Student: Which surface of the target, small ribosomal subunit protein uS8c from Tetradesmus obliquus, does this nanobody cover?

The target sequence is: MVNDTISDMLTRIRNASMVKKSTVLIPFTKMNQKIAQILEKEGFIQSFFLEEDSKMLVLKFKYRSKKTSNAKTKESCITNLKRISKPGLRIYTNSQDIPRVLGGAGILILSTSVGILTDREARALGVGGEILCSIW

The starting nanobody is: EVQLVESGGGLVQAGGSLRLSCAASGSISGSLYQRWYRQAPGKQRELVASIDLLGGTDYVDSVKGRFTISRDNAENTLYLQMNSLKPEDTAVYYCWDKDGSPSGPKYWGQGTQVTVSS

Tutor: It covers a patch of strands and loops, where the target's hydrophobic I84, L89, I91, P99, V101 and L108 lie near aromatic Y92, polar T93 and acidic D97. Numbering runs sequentially along each chain, with no antibody scheme. All structures and outcomes here are computed predictions, plausible but untested by experiment.

Student: How does the first round go, with G100K/P102T in CDR3?

Tutor: It scores far below the start, which remains the working design. Originally, the binder's G100 makes a backbone-to-backbone hydrogen bond with target Y92, and its P102 rests against that tyrosine. The variant cannot be placed reliably, so its contacts are unknown. Glycine permits unusual backbone angles and proline restricts them, so replacing both may reshape the loop.

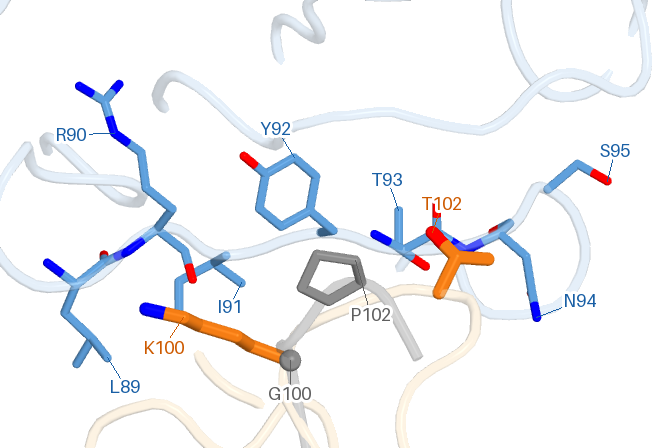
G100K/P102T is laid onto the earlier pose beside target residues L89 to S95, with old side chains gray, new ones orange and the target's blue. The close-ups each come from a single predicted structure, whose polar contacts are dashed; the description keeps to bonds found in a majority of the models.

Student: What about S101R, between those two positions?

Tutor: That is predicted to bind worse. The serine only grazes target Y92. Arginine also reaches target L89 and R90, but all its contacts are glancing, and the binder's K98 stops packing against target D97. The long, charged side chain may disturb the loop without finding a partner.

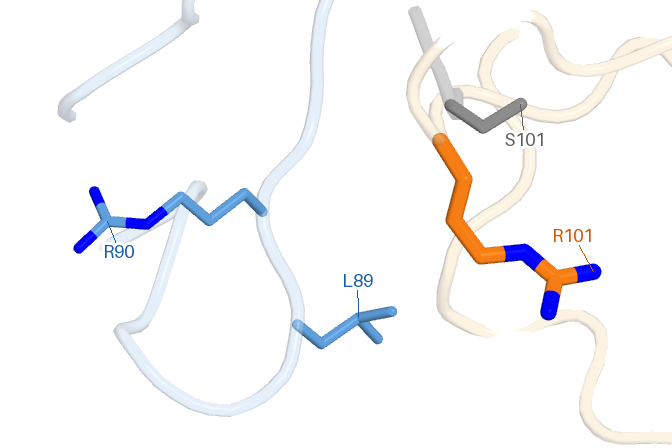
S101R is shown with target L89 and R90.

Student: And S29A/P105L, in CDR1 and CDR3?

Tutor: This pair scores above the start and becomes the working design. The contacts do not explain why: binder position 29 brushes target L89 with either side chain, and position 105 has no lasting contact before or after. Neither mutation can be credited separately.

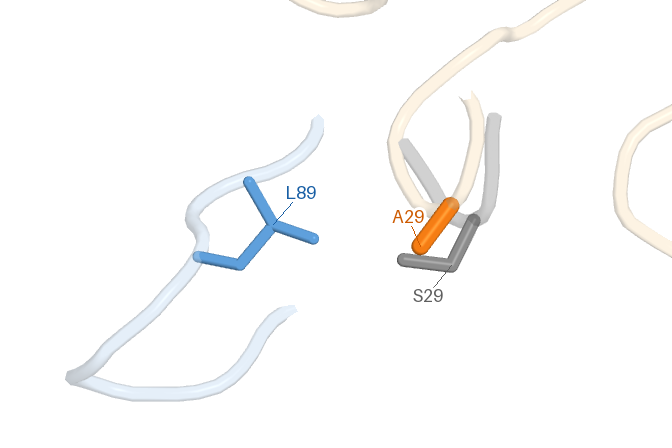
S29A appears beside target L89.

Student: What does S101T do in CDR3?

Tutor: It scores about level with the working design, so serine stays. Both side chains are small, carry a hydroxyl and merely skim target Y92. The extra methyl group appears to add little.

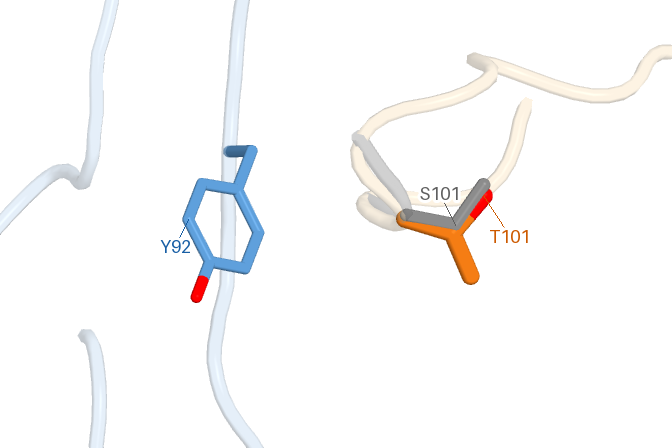
S101T is drawn with target Y92.

Student: How does G30P/P102L fare, across CDR1 and CDR3?

Tutor: It falls below the working design. Proline at binder position 30 packs against target L89 and I91, which glycine hardly reaches, and leucine at 102 keeps the contact with target Y92. Added contact evidently need not help. Putting a proline into one loop and removing one from another may cost more in backbone shape than the packing returns.

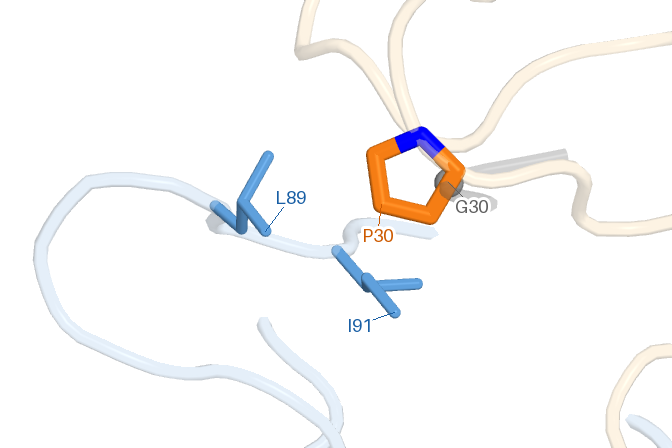
G30P is shown beside target L89 and I91.

Student: What happens with L53I in CDR2?

Tutor: The nanobody is predicted to bind better, and L53I joins S29A/P105L in the working design. Just before this mutation, the leucine lies against target I84, whereas isoleucine lies against target I91. The two are equal in size and both hydrophobic, but isoleucine branches nearer the backbone, at the beta carbon, which may suit the local shape.

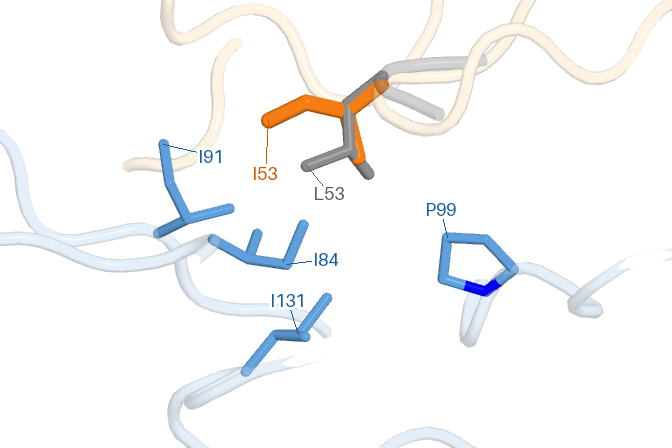
L53I sits among target I84, I91, P99 and I131.

Student: And Y33N/P102V, in CDR1 and CDR3?

Tutor: That round scores far below the working design. The binder's Y33 packs against target D97 and hydrogen-bonds to its backbone, while the much shorter asparagine holds no stable contact. Valine at binder position 102 still meets target Y92. Losing the tyrosine is the visible suspect, though the paired mutations leave the blame uncertain.

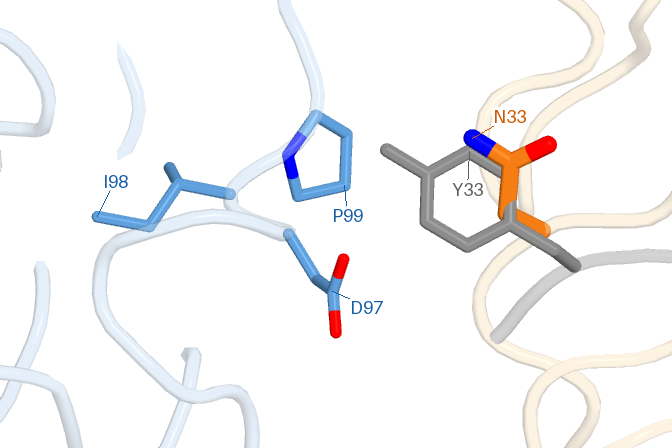
Y33N is drawn with target D97, I98 and P99.

Student: What comes of K98S in CDR3?

Tutor: Predicted binding is worse. The lysine forms a salt bridge with target D97, and serine, short and uncharged, makes no persistent contact. Since this mutation comes alone, it suggests that the charge pair contributes.

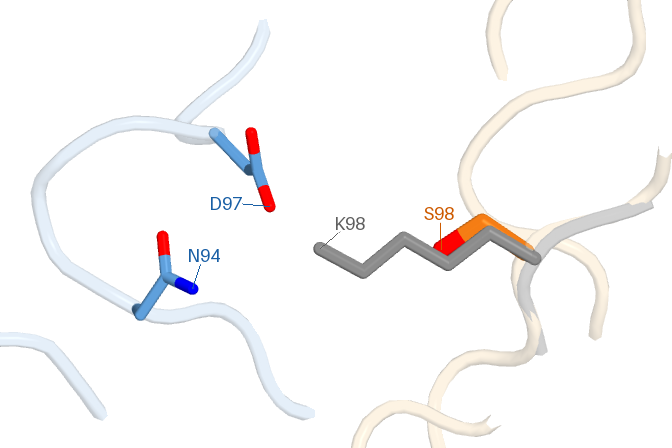
K98S appears with target N94 and D97.

Student: How about G30I/L54A, in CDR1 and CDR2?

Tutor: It is predicted to bind far worse. In the working design, the binder's G30 lightly brushes target L89 and I91, while its L54 nestles among target I84, P99, V101 and L108. No dependable pose emerges for the variant. Alanine may leave that hydrophobic patch unfilled, isoleucine may crowd CDR1, or both.

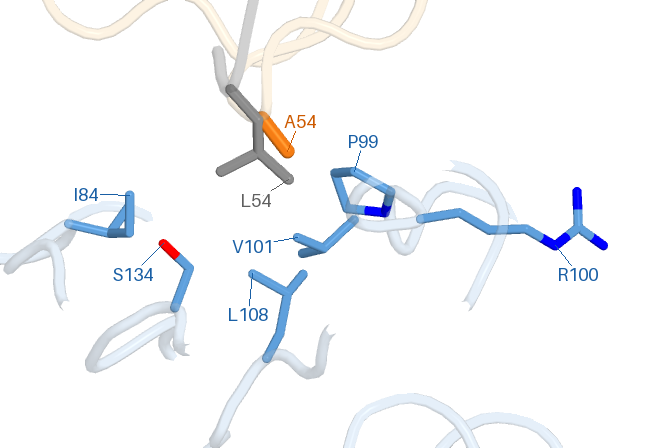
L54A is shown with target I84, P99, R100, V101, L108 and S134.

Student: What does D52M do in CDR2?

Tutor: It scores below the working design. Methionine packs against target P99 just as aspartate does, but the binder's L54 loses its contacts with target P99, V101 and L108. The short, polar aspartate may help hold the loop so that the leucine can settle in. A mutation can keep its own contact and still disrupt a neighbour's.

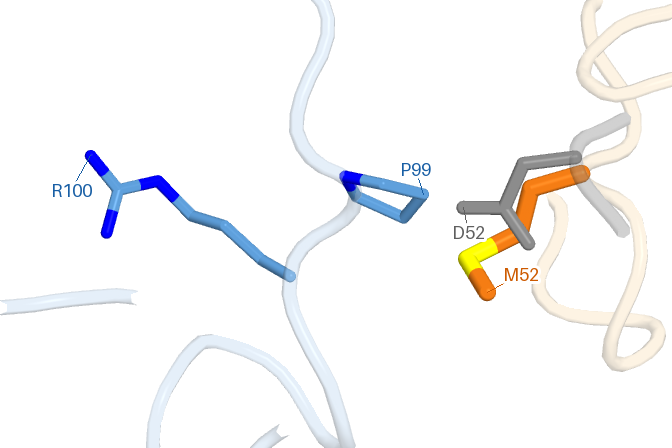
D52M is drawn beside target P99 and R100.

Student: And D52S/I53F in the same loop?

Tutor: Together they land far below the working design. Serine retains only a faint touch on target P99. Phenylalanine trades isoleucine's contact with target I91 for target I84, P99 and I131, while the binder's L54 loses hold of that same I84 and P99. The ring may be taking the leucine's space, although losing the aspartate could also shift the loop.

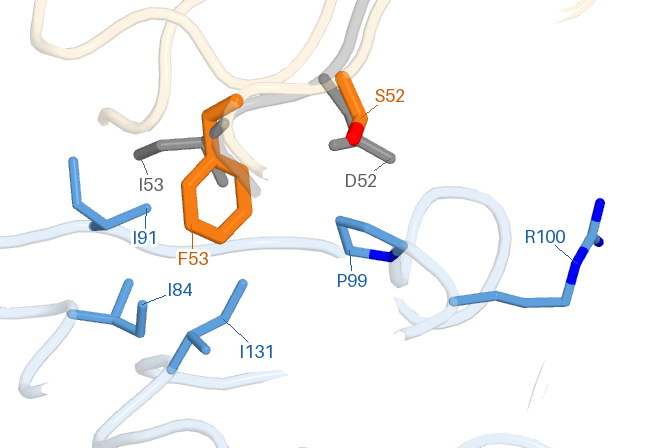
D52S/I53F appears among target I84, I91, P99, R100 and I131.

Student: What is the result for G30M/L32W, both in CDR1?

Tutor: Far worse binding is predicted. Beforehand, the binder's G30 only skims target L89 and I91, and its L32 rests on target T93 and P99. The variant has no trustworthy placement from which to read new contacts. Both mutations add considerable bulk, so crowding is a reasonable guess.

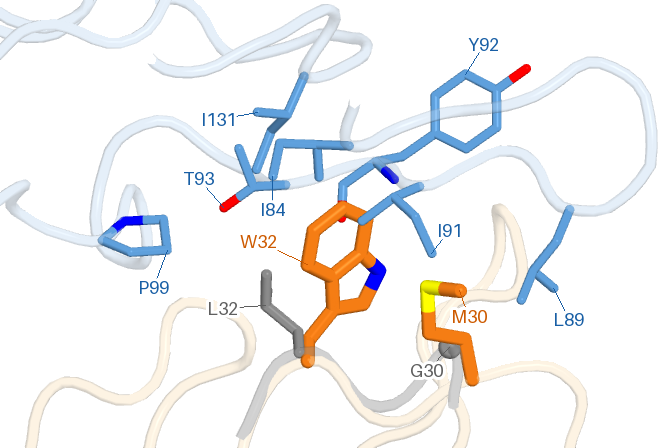
G30M/L32W is laid onto the earlier pose, with target residues including L89, I91, T93 and P99.

Student: How does I53V in CDR2 compare?

Tutor: It scores about the same, and isoleucine stays. Valine contacts target I84 instead of I91, as the earlier leucine does, so reaching I91 is unlikely to explain isoleucine's advantage over leucine. Beta branching, which valine and isoleucine share and leucine and phenylalanine lack, is the more consistent inference.

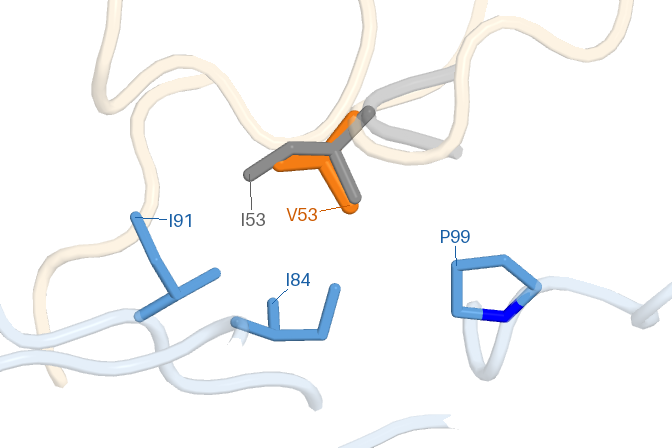
I53V is shown with target I84, I91 and P99.

Student: What about G30F/S101A, in CDR1 and CDR3?

Tutor: This pair scores far below the working design. Phenylalanine leans on target L89 but loses glycine's slight touch on target I91, while alanine grazes target Y92 much as serine does. Those contacts hardly account for so large a drop. CDR1 may need glycine's flexibility, or CDR3 may miss the hydroxyl that serine and threonine both supply.

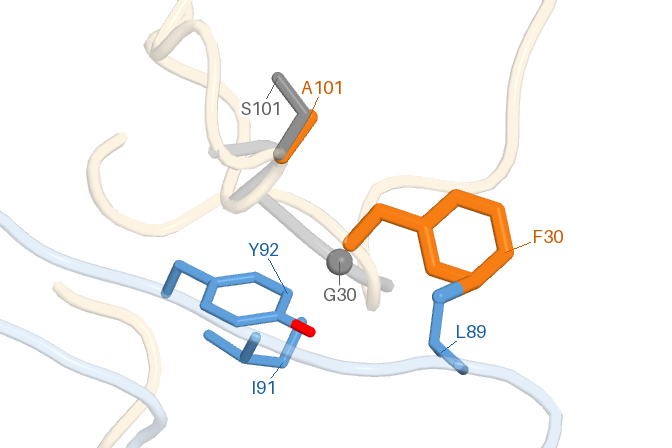
G30F/S101A is drawn with target L89, I91 and Y92.

Student: And Y33S in CDR1?

Tutor: It is predicted to bind worse. Serine loses both the tyrosine's packing against target D97 and the hydrogen bond to that residue's backbone. The binder's K98 gains packing on the same aspartate, without making up the loss. This isolates the tyrosine's contribution, and suggests that serine, like asparagine, is too short to replace it.

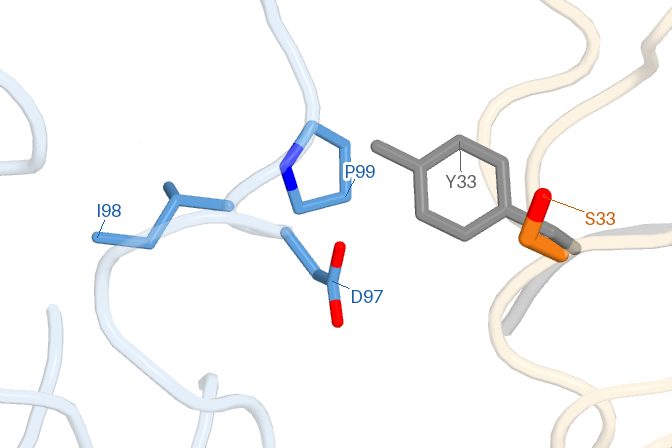
Y33S appears beside target D97, I98 and P99.

Student: Which design comes out best overall?

Tutor: The one carrying S29A/L53I/P105L, which is predicted to bind far better than the start and has a confidently modelled interface.

Its sequence is: EVQLVESGGGLVQAGGSLRLSCAASGSIAGSLYQRWYRQAPGKQRELVASIDILGGTDYVDSVKGRFTISRDNAENTLYLQMNSLKPEDTAVYYCWDKDGSPSGLKYWGQGTQVTVSS

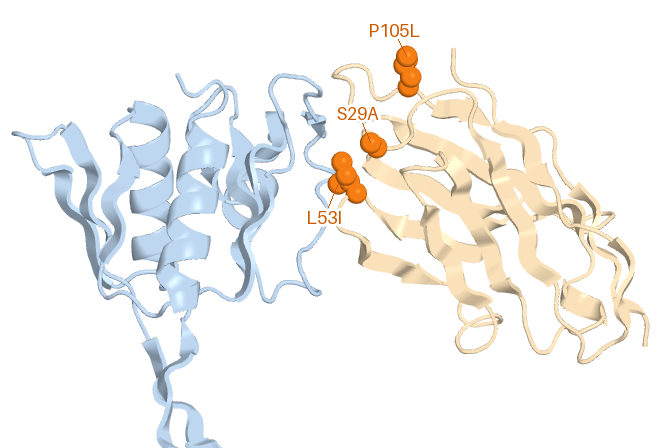
The whole final complex shows the target in pale blue and the binder in pale orange, with the S29A/L53I/P105L side chains as orange spheres.

Student: So what does this target want from a binder?

Tutor: The predictions favor medium-sized aliphatic side chains on its hydrophobic patch: binder L54 against target I84, P99, V101 and L108, binder L32 against target T93 and P99, and a beta-branched isoleucine or valine at binder position 53. The binder's D52 touches target P99 and may help position its own L54.

Target D97 is best served by a tyrosine at binder position 33, reaching its backbone, and a lysine at 98, pairing with its charge. Target Y92 takes a backbone hydrogen bond from binder G100 and packing from binder P102, though neither is tested alone.

On the binder, the predictions argue against shortening Y33 or K98, and against methionine at 52 or arginine at 101. They also favor keeping G30 and avoiding large aromatics at 32 and 53, with the caution that this evidence comes only from paired mutations. Extra contact offers no predicted gain here when it comes at the expense of contacts already in place.